The target was a Toprim domain-containing protein.

Target sequence: MNILQQNIEFNKFLFDFINQLNSEYINGAIILVEGKKDTNALVSLGFIGKTIEYCNNNNLSKIELKTQVYDKIIILFDYDAEGRRLTRKVLLRLNKTSIIELKYRRNLSFMSNNSIKRIEELSNFNPYIVLTENFI

Starting minibinder sequence: RSYSIEIKDPERMINAYAQGGISEKGIDKIFDDVLELIRELGDEELLKEAEERFKELKEKLLERKKEYDELVRSNQ

Folding the sequences together gives this model.
């Protein structure tokens, strides 16, 4: 599969991914990211909601307090060792009192063929304008 | 093989630009990247179509940014 075809498929996925995140936010979910660059990447792709940035809060007690008013927590930490550690840390602390959703994190990694290491890298993609191959 | 261009939910892109979620440089990069792909395909009709549609979209982006900036000033 050439680079053009790979980008087309991922950009189609990414458009739907942002639609799904916007729907989740409208329905009472909150997204947890590591920092502001991650938030900026999601907003650049058309995300209309808010995030909670782990780095600005720097402890689980503050995260727990801020997330308890939402129906669901979507974790979108980076895919490096630190991001995986933070994901486990939040899951262990908050899973008892909150619905934790990991499918968006898993789906993003799978659809990017594990090529994305940081959420901020999403700003390098374009979900807005899609060049579609017409098959007969 | 043939290709077509789809602008997915242009209002979302317009609002992201107007609210500062993506810069004008970022918008220009998106247009330029797509135009480059079309040039590699060699489809002159599609290139002309894309150039026209991106010009129109950019005009709407700039208008919405002005409207947004005016609303922010009038509320502050």
């Amino acid at each position: 599969m050439n680079i053009l075809q790979q980008n087309i498929e991922f950009n189609k996925f990414l458009f739907d991914f942002i639609n799904q995140l916007n729907s989740e936010y409208i329905n009472g979910a909150i997204i947890l990211v590591e920092g502001k660059k991650d938030t900026n990447a999601l907003v650049s792709l058309g995300f209309i909601g808010k995030t909670i940035e782990y780095c600005n809060n720097n402890n689980l007690s503050k995260i727990e307090l801020k997330t308890q008013v939402y129906d669901k927590i979507i974790i979108l930490f980076d895919y490096d060792a630190e991001g995986r550690r933070l994901t486990r840390k939040v899951l262990l602390r908050l899973n008892k009192t909150s619905i934790i959703e990991l499918k968006y994190r898993r789906n993003l990694s799978f659809m990017s063929n594990n090529s994305i290491k940081r959420i901020e890298e999403l700003s390098n993609f374009n979900p807005y304008i899609v060049l579609t191959e017409n098959f007969i | 093989r043939s290709y077509s261009i789809e602008i997915k939910d242009p209002e979302r892109m317009i609002n992201a630009y107007a609210q500062g979620g993506i810069s004008e440089k970022g918008i220009d990069k998106i247009f330029d990247d797509v135009l480059e792909l079309i040039r590699e395909l060699g489809d002159e009709e599609l290139l002309k179509e894309a150039e026209e549609r991106f010009k129109e979209l950019k005009e709407k982006l700039l208008e919405r940014k002005k409207e947004y900036d005016e609303l922010v000033r009038s509320n502050q």

All structures and binding effects described here were predicted by computation, and none was measured.

The first trial put alanine in place of both Tyr17 and Gly20 in the binder's first helix, and predicted binding was weaker. Neither original residue had a stable contact with the target. Ala17 only grazed target Ser44, while Ala20 settled against target Val43 and Ser44. Elsewhere some contacts formed and others disappeared, including that of binder Tyr3 with target Leu131. The trial could not separate the swaps, and the starting design remained the parent, the best design so far.

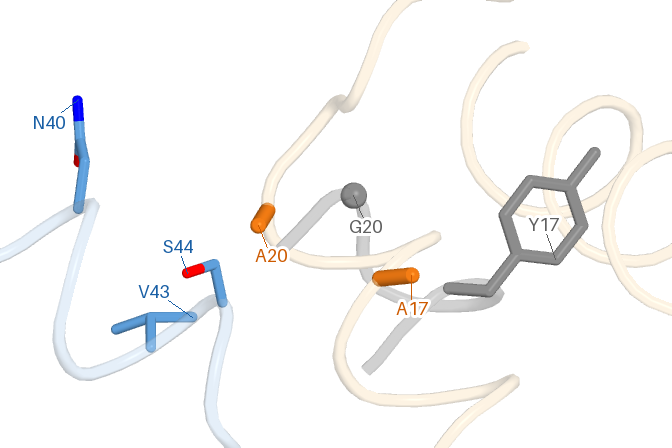
Alanine in place of binder Tyr17 and Gly20, with old side chains in gray, new ones in orange, and target Asn40, Val43 and Ser44 in blue. Only one of the repeated predictions is pictured each time, with dashes for its possible hydrogen bonds; the discussion ignores those that don't recur across predictions.

Leucine in place of Ile5, in the binder's strand, left predicted affinity about the same. Isoleucine had brushed target Ile129, Val130 and Leu131, whereas leucine rested on Leu131 alone. The similar hydrophobic side chains seemed interchangeable here, and the parent was kept.

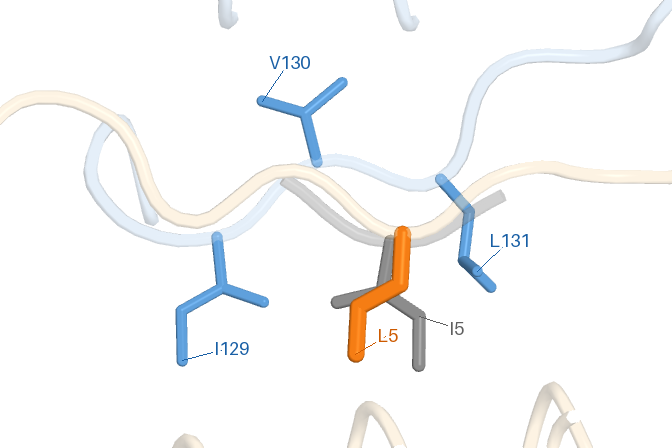
Leucine in place of binder Ile5, beside target Ile129, Val130 and Leu131.

Methionine in place of both Arg12 and Leu41 was predicted to weaken binding. In the binder's first helix, Arg12 had hydrogen-bonded to target Asn19 and lain against Gly46 and Tyr128. Met12 kept that packing and added target Phe15, but lost the hydrogen bond. In the second helix, Met41 retained a faint contact with target Leu131 and gave up another with Leu4. Losing arginine's polar tip was a plausible cause, though neither swap was tested alone.

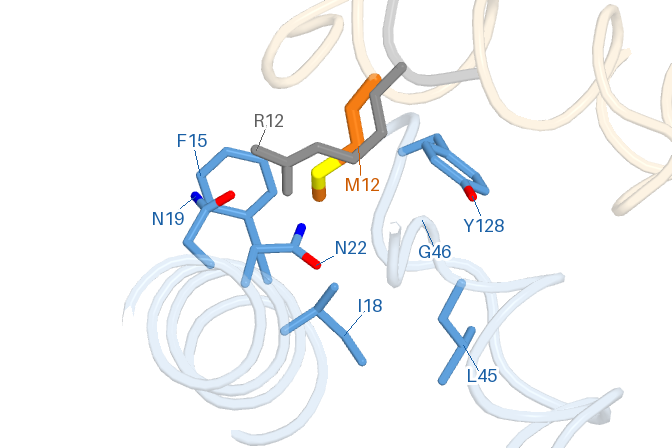
Methionine in place of binder Arg12, with target residues including Phe15, Asn19, Gly46 and Tyr128.

Lysine in place of Gly26, in the binder's second helix, was predicted to strengthen binding. Glycine had made no lasting contact, but lysine hydrogen-bonded to the backbone of target Ser123. Binder Arg12 also gained a bond to the backbone of target Phe15. A long side chain ending in a hydrogen-bond donor probably bridged a gap that glycine could not, and this design became the parent.

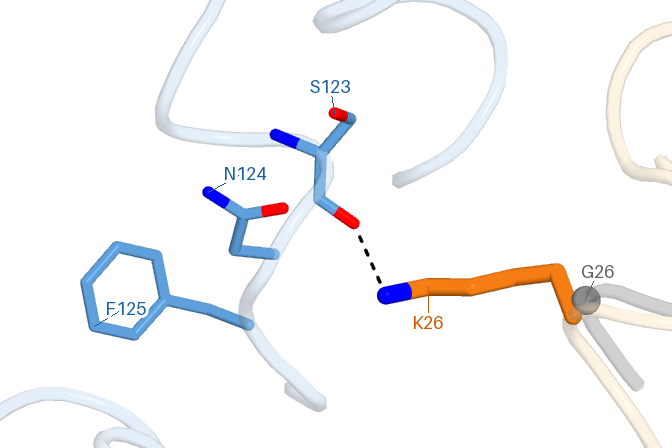
Lysine in place of binder Gly26, near target Ser123, Asn124 and Phe125.

With glutamate in place of Ser4 and asparagine in place of Lys8, predicted binding was far weaker. Binder Ser4 had paired backbones with target Thr132 and hydrogen-bonded to Asn134. Binder Lys8 had paired with target Tyr128 and leaned on Phe15 and Val130. The binder now adopted a different pose, in which neither new residue held a contact. Although backbone bonds do not involve side chains, the swaps together apparently unsettled the arrangement that allowed them.

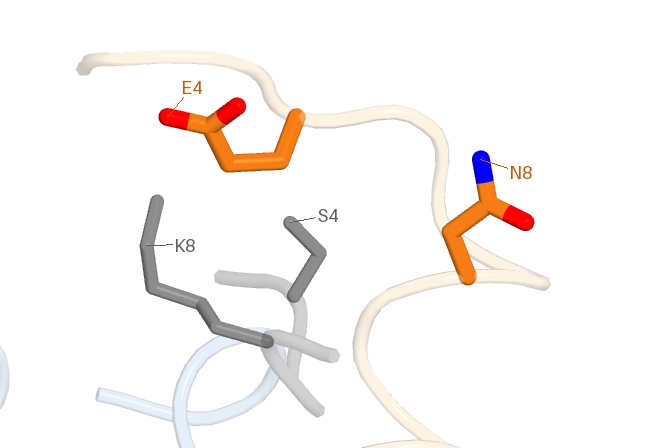
Glutamate in place of binder Ser4 and asparagine in place of Lys8, with the old binder overlaid on the new pose.

The next trial, lysine in place of Glu6 and glutamate in place of Asp9, was disfavored by the calculation. Binder position 6 kept its backbone bond to target Val130, and position 9 still lay against target Phe15. Elsewhere, hydrogen bonds formed while binder Arg12 left target Gly46. These contacts did not explain the result.

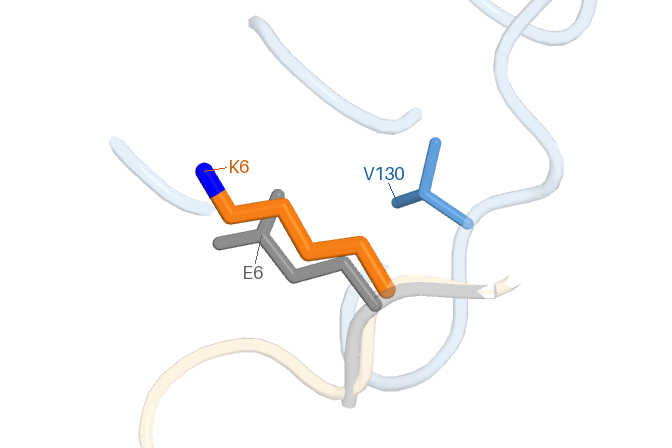
Lysine in place of binder Glu6, next to target Val130.

Tyrosine in place of Lys26, with isoleucine in place of Phe31, lowered predicted affinity. Tyr26 bonded to the target backbone at Phe125 instead of Ser123 and lay against target Tyr128, whose packing with binder Arg12 was lost. Ile31 scarcely reached target Ile129, on which phenylalanine had rested. Either the rearrangement around Tyr128 or the looser hydrophobic fit could have been responsible.

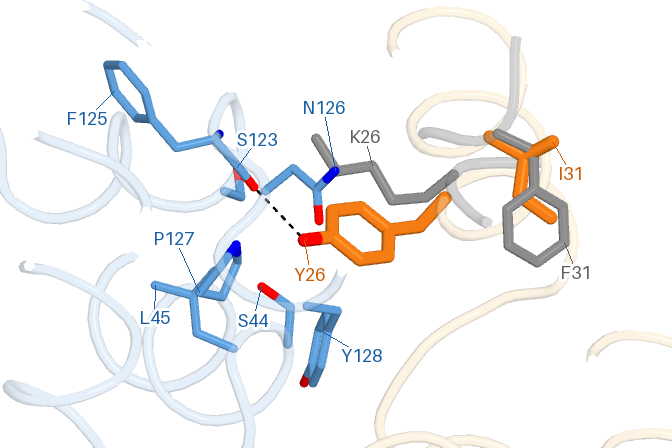
Tyrosine in place of binder Lys26 and isoleucine in place of Phe31, with target residues including Ser123, Phe125 and Tyr128.

Glutamine in place of Ile30, in the second helix, made the design more likely to bind, by the model. Isoleucine had sat against target Asn126 and Ile129. Glutamine lay along target Asn124, Phe125 and Asn126, hydrogen-bonding to Asn126 and to the backbone of Ser123 and Phe125. An amide both donates and accepts hydrogen bonds, which probably suited this polar stretch better than a hydrocarbon did. Although binder Asp9 and Arg12 lost contact with target Phe15, the swap was carried forward.

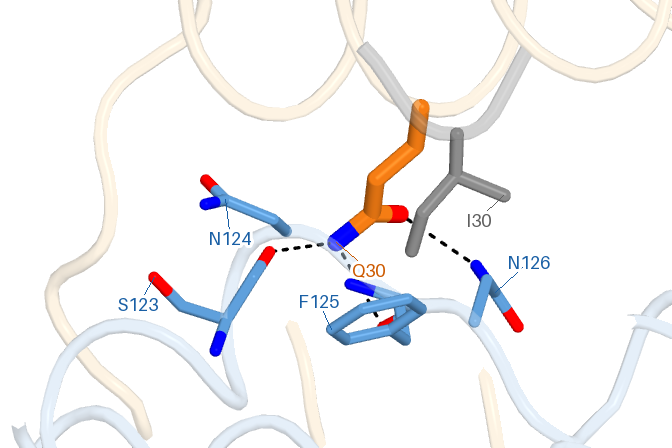
Glutamine in place of binder Ile30, near target Ser123 through Asn126, with the old binder overlaid on the new pose.

Predicted affinity was much lower with tyrosine in place of Leu37 and phenylalanine in place of Glu40. Binder Leu37 had contacted target Leu4 and Asn7, whereas tyrosine met Leu4 and Leu131. Phe40 pressed against target Met1, which glutamate had only skimmed. Meanwhile, binder Tyr3 lost its packing with target Thr132, and binder Leu41 with target Leu4. The bulky rings may have displaced their neighbors, though the contacts did not clearly account for so large a drop.

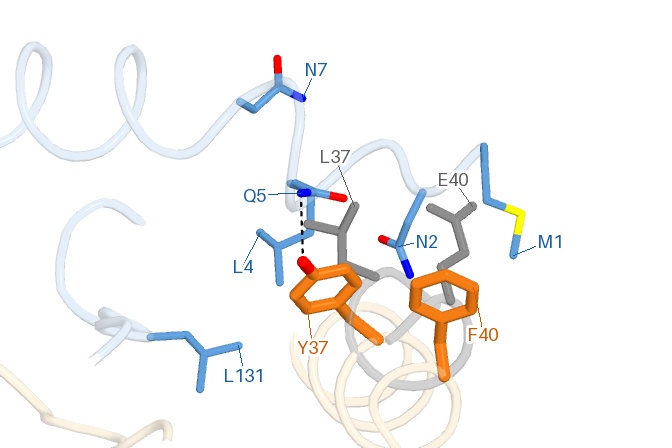
Tyrosine in place of binder Leu37 and phenylalanine in place of Glu40, with target residues including Met1, Leu4, Asn7 and Leu131.

The calculation disfavored valine in place of Ala16 in the binder's first helix. Both residues rested on target Ser44, but binder Gln30 lost contact with target Asn124, and binder Leu37 with target Asn7. Valine's branched side chain, bulkier and less suited to helices, may have shifted the fit.

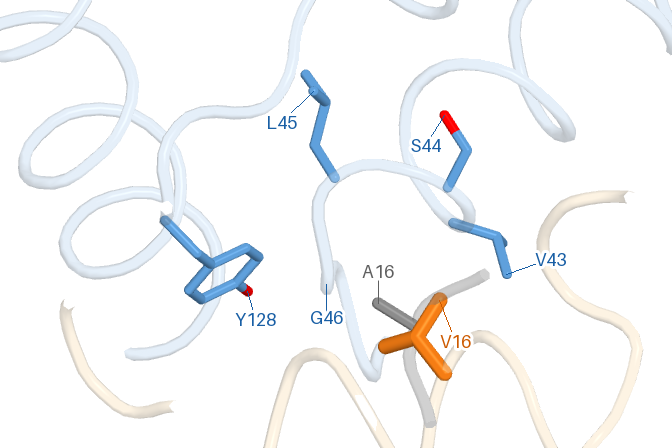
Valine in place of binder Ala16, near target Val43 through Gly46 and Tyr128.

Valine in place of Lys8, in the loop after the binder's strand, made little difference to predicted binding. It preserved the backbone bond to target Tyr128 and the packing against Phe15 and Val130, losing only the packing against Tyr128. Lysine's charge therefore seemed dispensable, with its hydrocarbon stem probably doing the work. The parent kept Lys8.

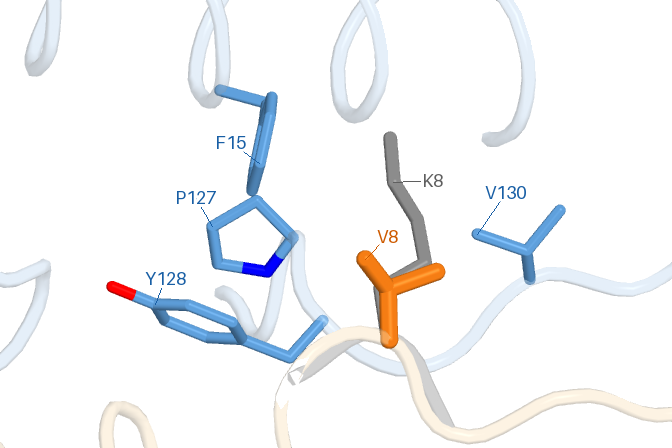
Valine in place of binder Lys8, among target Phe15, Pro127, Tyr128 and Val130.

With tryptophan in place of Phe31, the design was less likely to bind, by the model. Either ring reached target Ile129. However, binder Gln30 lost its hold on target Asn126 and binder Ile22 left target Ser44, while binder Tyr17 picked up both partners. The larger ring apparently disturbed the surrounding interface without gaining a partner of its own.

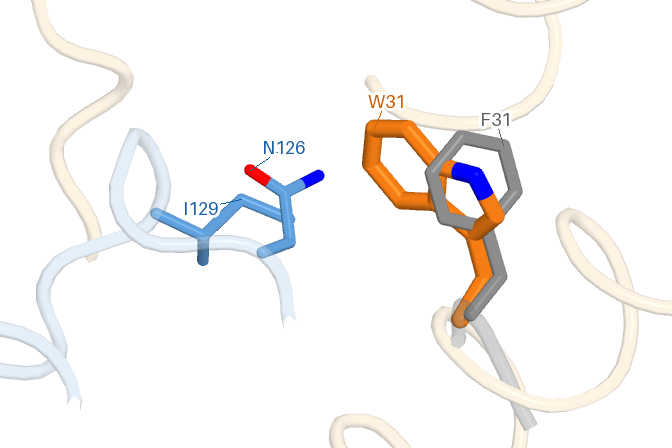
Tryptophan in place of binder Phe31, beside target Asn126 and Ile129.

Arginine in place of Ser4 and aspartate in place of Ile22 gave weaker predicted binding. Arg4 kept serine's bonds to target Thr132 and Asn134 and added packing against Thr132. In a binder loop, Asp22 traded isoleucine's packing against target Ser44 for a hydrogen bond. Drawing a charged group out of water can cost more than such a bond repays, but neither swap was isolated.

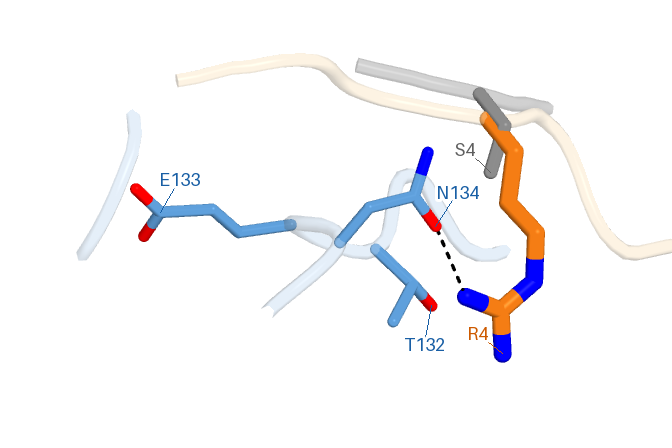
Arginine in place of binder Ser4, alongside target Thr132, Glu133 and Asn134.

Glutamine in place of Arg1 and arginine in place of Gln19 gave stronger predicted binding. At the binder's N-terminus, a salt bridge to target Glu133 became a hydrogen bond, and contact with target Phe135 was lost. Where Gln19 had hardly reached target Val43, Arg19 lay against it and bonded to the backbone of target Phe47. Binder Tyr3 also gained contact with target Ile8. Arginine's reach offered a plausible explanation, but the credit belonged to the pair, and both swaps entered the parent.

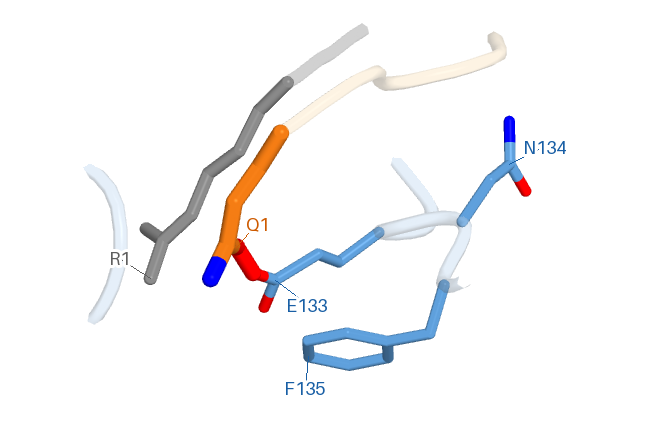
Glutamine in place of binder Arg1, near target Glu133, Asn134 and Phe135.

Alanine in place of Gly20, this time alone, was predicted to weaken binding. Glycine had lightly touched target Asn40, Val43 and Ser44, and alanine pressed on the latter two. Binder Arg12 lost its hydrogen bond to target Tyr128, and binder Leu37 its contact with target Leu131. Even a methyl group may have crowded this close approach, which would also fit the first trial.

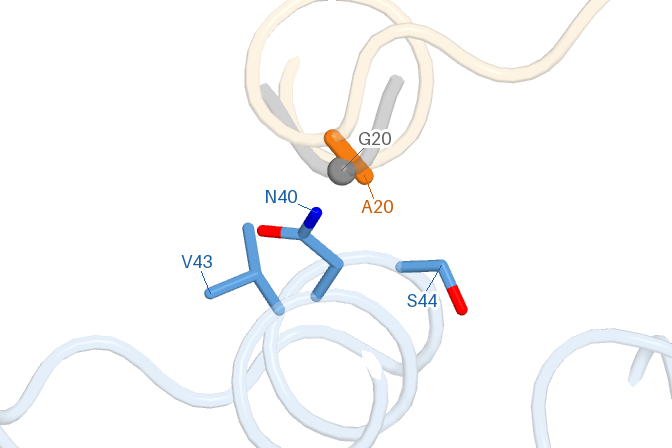
Alanine in place of binder Gly20, facing target Asn40, Val43 and Ser44.

Leucine in place of Ile5, together with alanine in place of Tyr17, raised predicted affinity, and both swaps were kept. Leu5 retained isoleucine's contact with target Leu131 but not Ile129, while Ala17, like tyrosine, merely brushed target Ser44. Binder Tyr3 gained contact with target Leu131, and binder Gln30 lost its contact with target Asn124. These shifts did not readily explain the gain. Leu5 alone had been neutral on an earlier parent, so the benefit could have come from Ala17, the combination or the changed surroundings.

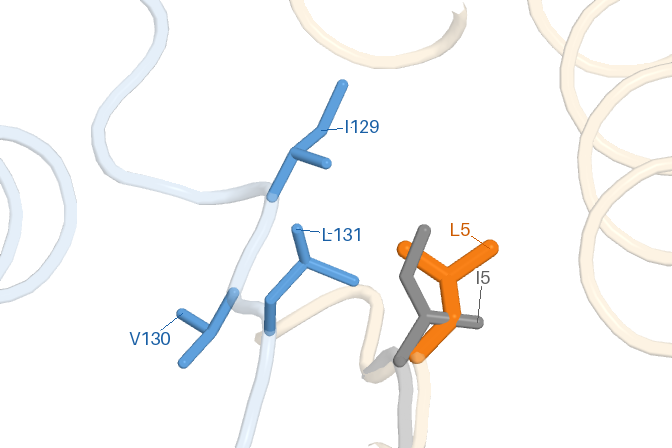
Leucine in place of binder Ile5, with target Ile129, Val130 and Leu131.

Methionine in place of Arg19 left predicted binding essentially unchanged, and the parent was retained. Methionine lost the backbone bond to target Phe47 and only grazed Val43, while binder Gln30 regained target Asn124. Arginine's contacts thus seemed less important than they had looked, or their loss was offset elsewhere.

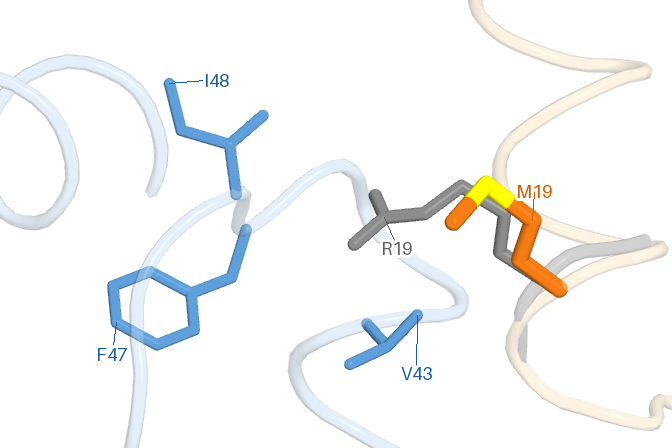
Methionine in place of binder Arg19, near target Val43, Phe47 and Ile48.

The best design overall came from the sixteenth trial and differed from the start by carrying Gln1, Leu5, Ala17, Arg19, Lys26 and Gln30. Its predicted binding was far stronger than the starting design's, and its interface was modelled with confidence.

Final sequence: QSYSLEIKDPERMINAAARGGISEKKIDKQFDDVLELIRELGDEELLKEAEERFKELKEKLLERKKEYDELVRSNQ

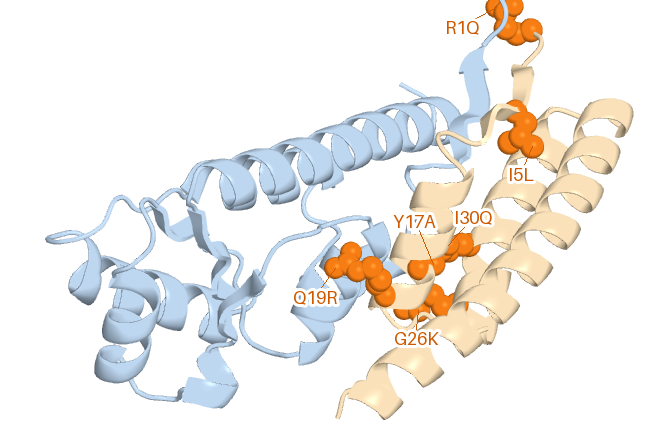
The whole final complex, with the target in pale blue, the binder in pale orange and side chains that differ from the start as orange spheres.

Taken together, the predictions favored a binder whose residues 2, 4, 6 and 8 paired backbones with target Asn134, Thr132, Val130 and Tyr128. Position 8 accepted lysine or valine, each offering hydrocarbon to target Phe15 and Val130. Hydrophobic binder residues covered the neighboring surface: Tyr3, Leu5 and Ile38 on target Leu131; Phe31, Val34 and Phe54 on target Ile129; and Leu37 and Leu41 on target Leu4. The clearest predicted gains came from long polar side chains, binder Lys26 and Gln30, hydrogen-bonding to the target from Ser123 to Asn126. Binder Arg12 supplied further bonds to target Asn19 and Tyr128, while position 19 tolerated either arginine or methionine.

The predictions disfavored the added bulk tried at binder Ala16, Gly20 and Phe31. The largest predicted losses came from paired swaps, namely aromatic rings at binder positions 37 and 40, and glutamate at 4 with asparagine at 8. Overall, the calculation favored intact strand pairing, small side chains on the helix facing target Ser44, and hydrogen-bond donors long enough to reach the target backbone around Ser123.